# Fitting a minibinder to a bacterial phosphatase domain

An exposed strand edge asks for backbone hydrogen bonds, while the helices beside it mix greasy side chains with charged ones. A binder has to satisfy all of these with a single fold. That is the problem posed by this site on a tyrosine-specific protein phosphatase domain-containing protein from Acinetobacter johnsonii.

The target sequence, possibly one domain of the protein: MMVNIAGSKESDLPKGIATAEDMINFFNSSMANMAAHDKGTQLRFGVVINSLIYTDGVQLYHCTAGKDRTGWVTAVIQLLVGMKYDDVLQDYLLTNAYTADRVNATYQYMVSTQGEVAANIYRPVLDVREEFFKAQFDEVIKVYGSIDKYATEGLGLSDEDIEKLKEKMLVGYKSKSAS

The starting binder, 75 residues long: MREMLVFAKSLEEGIEKARRKLKSIGDEVLSIELIKVARYKARKDDNEYSIIVSYALKVYTKFGIMFTYILIEEN

Predicted starting complex, target first:
Amino acid sequence: MMVNIAGSKESDLPKGIATAEDMINFFNSSMANMAAHDKGTQLRFGVVINSLIYTDGVQLYHCTAGKDRTGWVTAVIQLLVGMKYDDVLQDYLLTNAYTADRVNATYQYMVSTQGEVAANIYRPVLDVREEFFKAQFDEVIKVYGSIDKYATEGLGLSDEDIEKLKEKMLVGYKSKSAS
Amino acid sequence: MREMLVFAKSLEEGIEKARRKLKSIGDEVLSIELIKVARYKARKDDNEYSIIVSYALKVYTKFGIMFTYILIEEN
């Protein structure tokens, strides 16, 4: 667990954020940018997926926010192997049930270190939200046209990598690979 | 916070993979709490589906609490 004591003053809010709605909009934009436009982040997502395909199938993450990188990577994998959008979204949102105690603890820590006003502005982005998922997915589709093209053109996965992913995750799937 | 994604053929295999990975970095699993089991259809081709089982685990370790997501193919 990382403890940050340096952010105990009111100015710790990002510039231009005065309300919870401002914070949600900021996160929507940040999530969309991270998924579809940030080449460094995209490279890391591609490496994670590649590692899951070709190694022992285990990836350990150390996340600052604790929820969004694993959630989006998992969602991309699920979409690539043919799960429906609504099922993937539902699975993404179940994170909130798993993390409720930690989210409440984080909120209380923010109250004690930054005050209730700042903590309440942060509160809605301590959870994963449907609009975060939609912001990422919609921007990816806008930029790449499909999740498959996102995987190949954005994340650097080959068509063969995607076939191997399906082969690994779907019982009886016949890969189109010649080997 | 730490999170782990695991591909496995069974819950037992997935837990063992997670345990080995944590041990490799000097950590140790103390206890595991099953949080969720969910089943989802995944389309293999036009009219054929596979079932993907998702497990979410809360893993108490020497270094703290970690969430582990295990994705399992089901016949």

Every structure and outcome here is a model's prediction, and none comes from an experiment. Each round edits the incumbent, the best design so far. Edited residues always belong to the binder, and their contact partners to the target.

## The strand edge and its hydrophobic neighbours

Round 1 makes F7L in strand 1. F7 lies against target L52, I77, L165, K168 and M169, and pairs its backbone with G57. The variant ranks better and becomes the incumbent. Leucine keeps the pairing and touches L52 and K168. Since contacts are lost, the gain may reflect an easier fit for the smaller side chain.

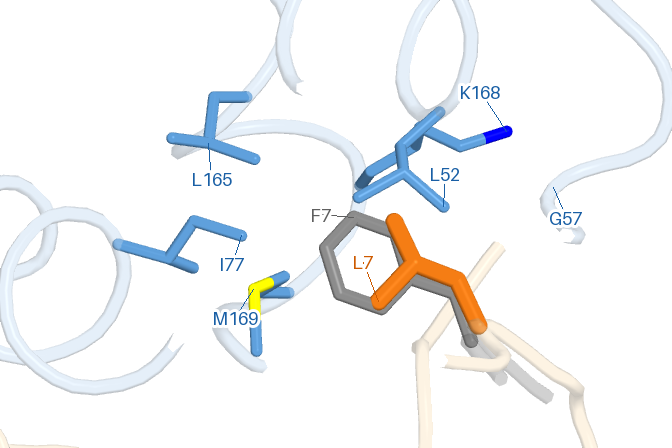
F7L, with the old side chain gray, the new one orange, and target residues including L52, K168 and M169 blue. Only one of the repeated predictions is pictured each time, with dashes for its possible hydrogen bonds; some don't hold up in repeat predictions, and the text doesn't count them.

Round 2 tries L71K in strand 4, where leucine rests on target M169. The design ranks far worse. No reliable placement of the binder emerges, so new contacts cannot be read. A plausible cause is the cost of burying a charge against a nonpolar surface.

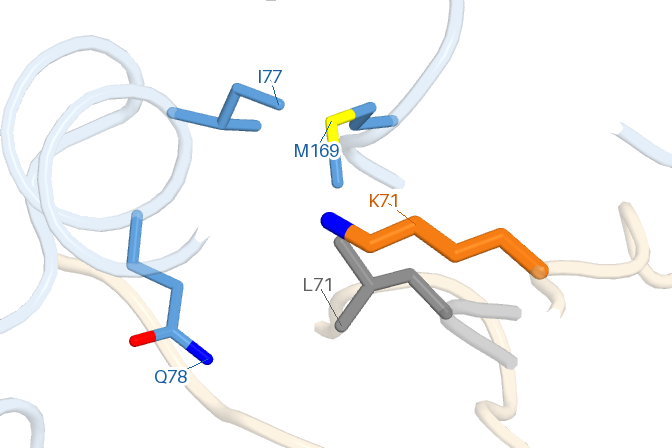
L71K beside target I77, Q78 and M169.

## The sheet against the target's helices

In round 3, K41W replaces a strand 2 lysine that only grazes target G82, M83, K84 and D87. Predicted binding is far weaker. Tryptophan skims the same residues, and the contacts do not explain the drop.

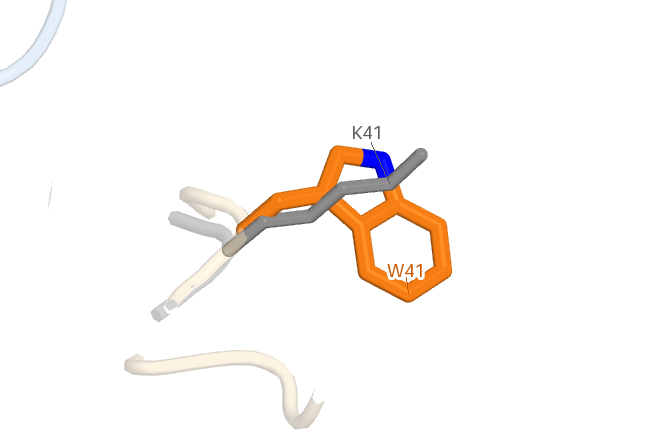
K41W, with no target residue near enough to be drawn.

Round 4 makes Y69K in strand 4. The tyrosine touches target T74 and hydrogen-bonds to Q78 and D91. This design ranks better, and the edit is kept. K69 forms a salt bridge with D91 and a hydrogen bond to its backbone, so a positive charge probably suits this acidic spot. Elsewhere, binder K58 gains a salt bridge to target D101.

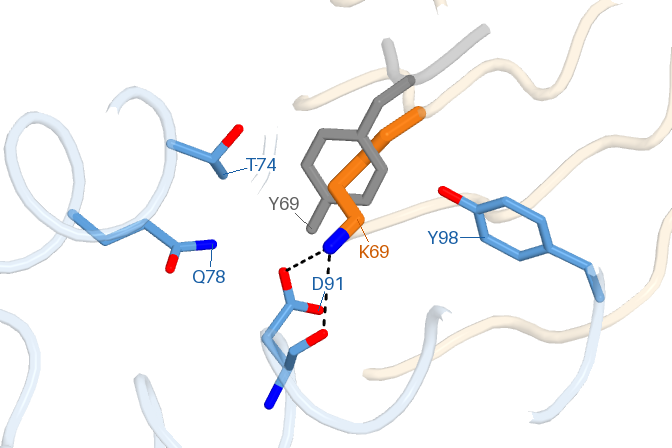
Y69K among target T74, Q78, D91 and Y98.

Round 5 combines F67E and E73R in the same strand. F67 sits on target Y98 and T99, while E73 touches M169 and V171 and bonds to the L170 backbone. The pair is predicted to bind more tightly and is carried forward. E67 makes a salt bridge with target R102, and R73 bonds to the E167 backbone while still touching M169 and V171. Either new polar contact could help, but their effects are not separated.

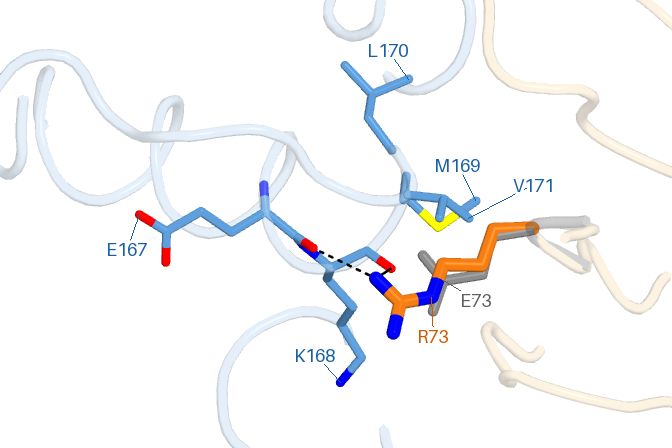
E73R near target E167, M169 and V171.

## Around the paired strands

Round 6 tests A18M in helix 1, where alanine just reaches target V58. The ranking hardly moves, and the incumbent stays. Methionine finds no lasting partner, so its extra length apparently goes unused.

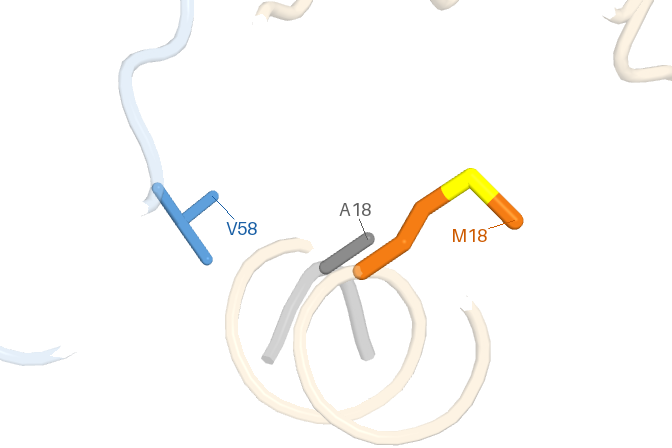
A18M near target V58.

Round 7 makes E3S. E3 pairs its backbone with target Y61, touches K67 and hydrogen-bonds to T70. The variant ranks about level and is not kept. Serine preserves the bonds to Y61 and T70, which suggests that a small polar residue is enough here.

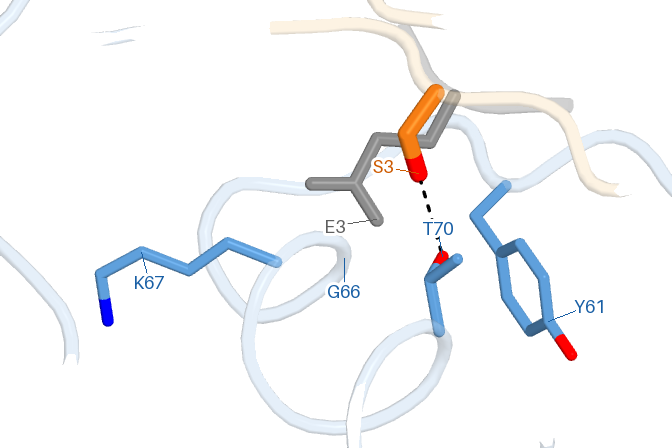
E3S with target Y61, K67 and T70.

Round 8 joins R2K and A42L. R2 leans on target H62, and A42, in strand 2, on V81. Together they rank worse. The binder shifts: K2 bonds to target T64, L42 touches V81 and M83, and binder E3 loses its backbone pairing with Y61. Disturbed strand alignment may be the cost, though neither edit can be blamed alone.

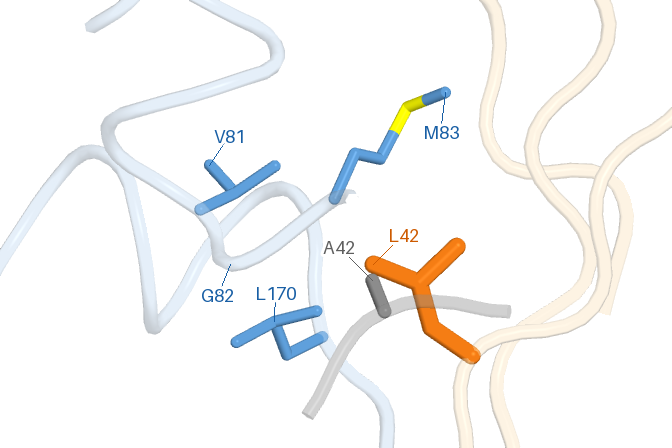
A42L beside target V81, G82, M83 and L170.

## The helical face and adjoining loops

Round 9 pairs Y40F with M66F. Y40 lies on target M83, D87 and D91 and hydrogen-bonds to D91, while M66 touches L60. Predicted binding is essentially unchanged, so the incumbent holds. F40 keeps the packing and adds target Q90, and F66 still meets L60. The tyrosine hydroxyl seems dispensable.

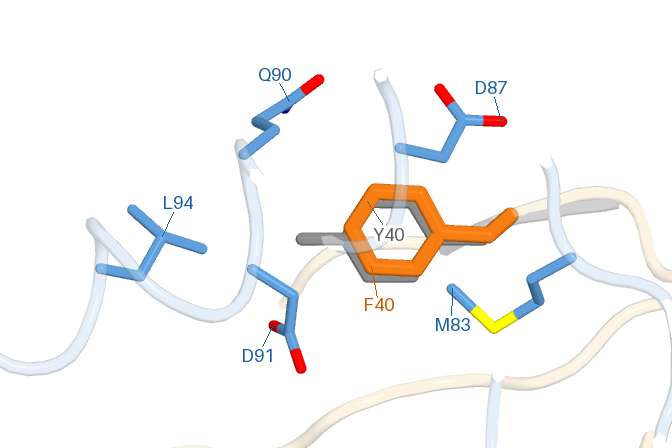
Y40F against target M83, D87, Q90 and D91.

Round 10 brings K36A, E67Y and I72S. K36 touches target L94, E67 forms its salt bridge with R102, and I72 has no stable partner. The combination ranks better and becomes the incumbent. Y67 spreads over target Y98, T99 and R102 and hydrogen-bonds to D101. A36 loses contact, and S72 brushes M169. The broad ring is a tempting explanation, but any of these edits could be responsible.

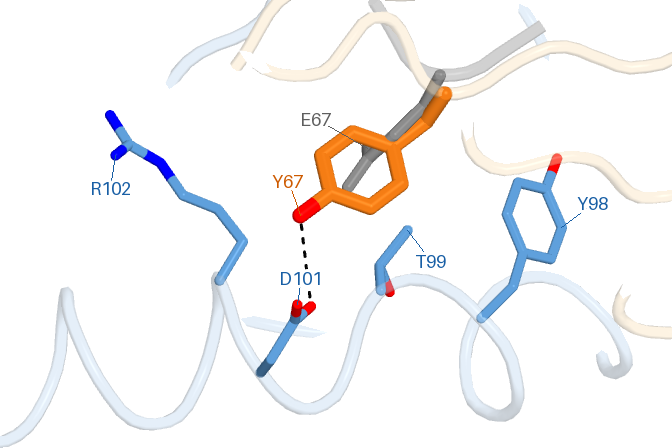
E67Y with target Y98, T99, D101 and R102.

Round 11 applies Y67E to that same tyrosine, along with I25V at a helix position that scarcely reaches target L60. The result ranks about the same and is set aside. E67 covers target Y98, T99 and R102 and regains its salt bridge, while V25 settles on L60. Glutamate seems a workable substitute, which cautions against crediting tyrosine for round 10.

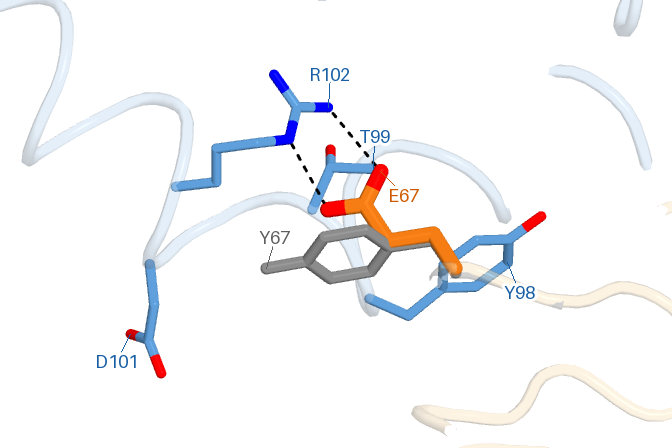
Y67E beside target Y98, T99, D101 and R102.

Round 12 makes A42Q. The alanine sits at the fringe of target V81, G82, M83 and L170. This variant is predicted to bind more weakly. Glutamine presses on M83 and L170, while binder R43 loses its backbone bond to G82 and binder K44 leaves L170 and Y173. A larger side chain probably pushes this stretch away, an idea consistent with the leucine of round 8.

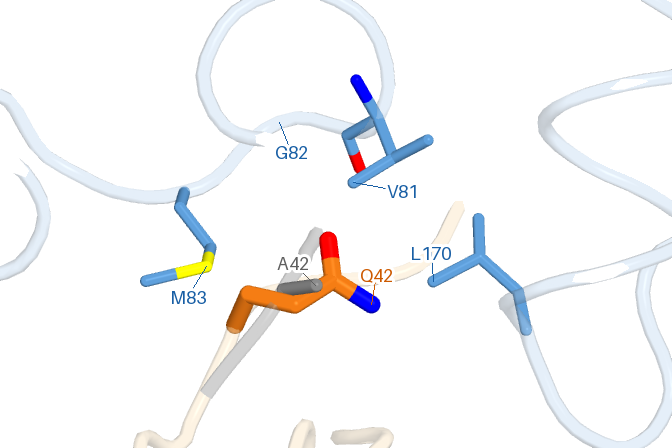
A42Q among target V81, G82, M83 and L170.

## Across the binder's sheet

Round 13 combines M4Q, K41V and R43Y. M4 covers target V58 and L60, K41 skims G82, M83 and D87, and R43 pairs its backbone with G82. The design ranks level with the incumbent, which stays. Q4 hydrogen-bonds to target Q59, V41 remains peripheral, and Y43 keeps its pairing and adds K84. Strand 1 changes backbone partners, so new bonds may offset lost ones.

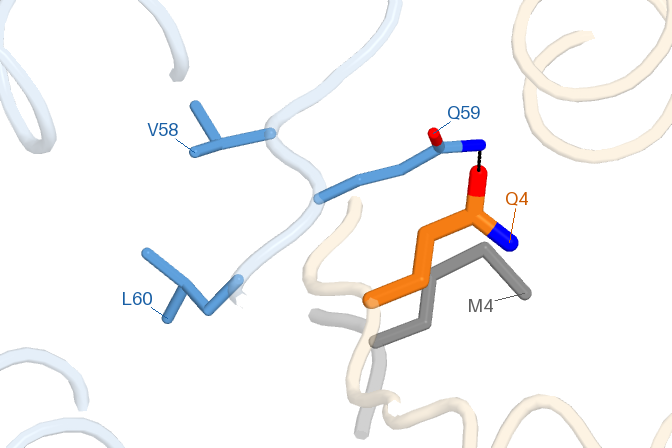
M4Q with target V58, Q59 and L60.

Round 14 tries Y40N, replacing the ring that rests on target M83, D87 and D91. The ranking is little changed, and the edit is not adopted. Asparagine still touches M83 and D87 but gives up D91. As in round 9, the hydrogen bond appears optional, perhaps because binder K69 already engages that acid.

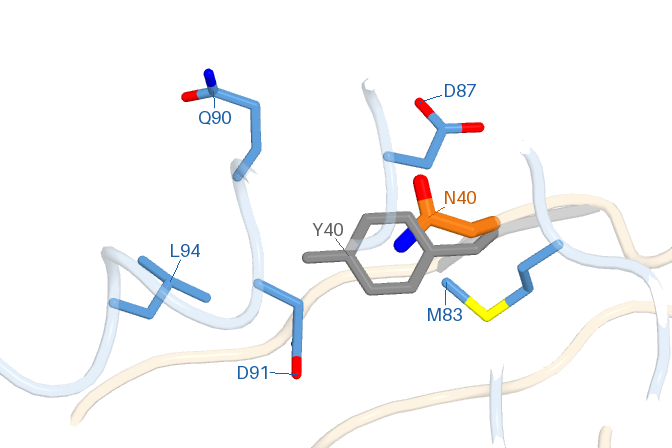
Y40N near target M83, D87 and D91.

In round 15, R73Y replaces an arginine that now bonds to the target's K168 backbone and touches M169 and V171. Predicted binding is much the same, and arginine stays. Tyrosine lies on K168 and M169, so packing may make up for the missing hydrogen bond.

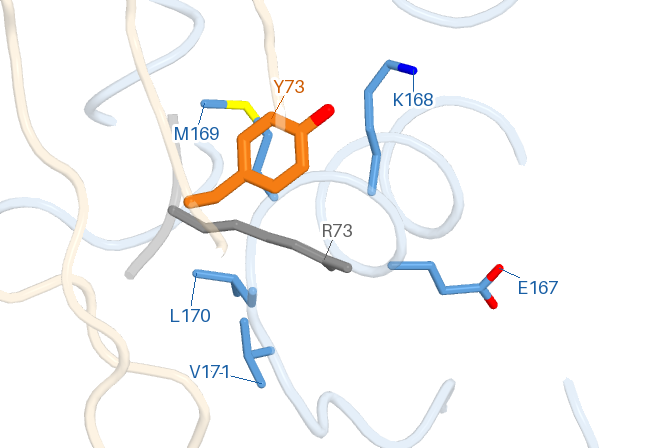
R73Y beside target K168, M169 and V171.

Round 16 makes M1H, M4D and L57W. M1 pairs its backbone with target C63 and touches T99 and R102, M4 covers V58 and L60, and L57 grazes Y98. The variant ranks worse. H1 retains only R102, D4 only L60, and W57 has no steady partner. Binder L7 also loses its backbone bond to target G57. Loosening of strand 1 is a likely cause, though no single edit is isolated.

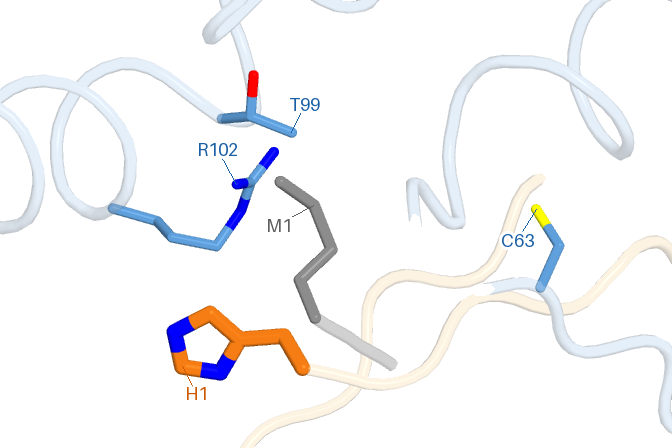
M1H with target C63, T99 and R102.

Round 17 combines Y40F, N47D and Y67E. Y40 contacts target M83, D87 and D91, loop residue N47 has no lasting contact, and Y67 meets Y98, T99, D101 and R102. The design ranks about the same, leaving the incumbent in place. F40 again adds target Q90, E67 forms a salt bridge with R102, and D47 stays free. This fits the tolerance suggested by rounds 9 and 11.

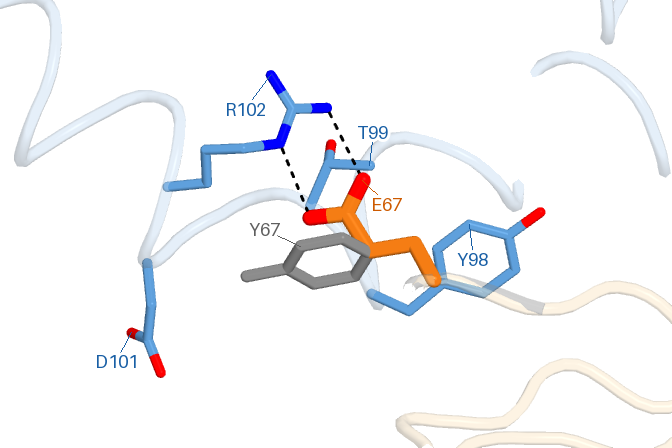
Y67E near target Y98, T99, D101 and R102.

## The whole interface

The best design overall comes from round 10. It carries F7L, K36A, F67Y, Y69K, I72S and E73R, ranks far better than the start, and has a confidently predicted interface.

Its sequence: MREMLVLAKSLEEGIEKARRKLKSIGDEVLSIELIAVARYKARKDDNEYSIIVSYALKVYTKFGIMYTKILSREN

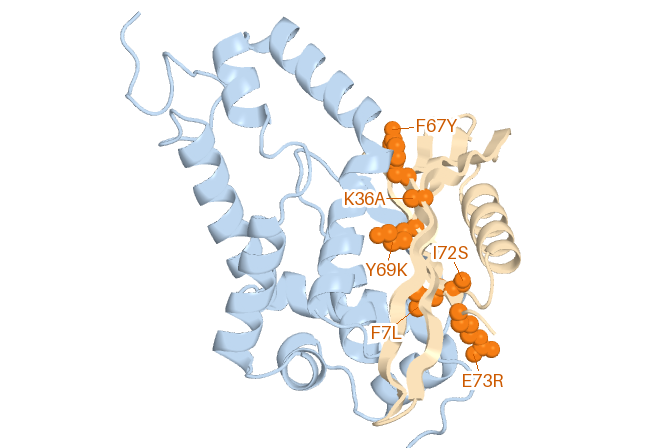
The whole complex, with the target pale blue, the binder pale orange, and side chains that differ from the start as orange spheres.

The predictions favor a binder whose strand 1 pairs through positions 1, 3, 5 and 7 with the backbone of target C63, Y61, Q59 and G57. They prefer leucine to phenylalanine at binder position 7, and lysine to tyrosine at 69, opposite target D91. Binder position 71 does best left nonpolar, and 42 left small so that its neighbours can reach the target's loops.

Other binder positions allow a choice: glutamate or serine at 3, an aromatic ring or asparagine at 40, tyrosine or glutamate at 67, and arginine or tyrosine at 73. The predictions argue against lysine at 71, bulk at 42, tryptophan at 41, and combinations that strip backbone bonds from strand 1 without replacing them.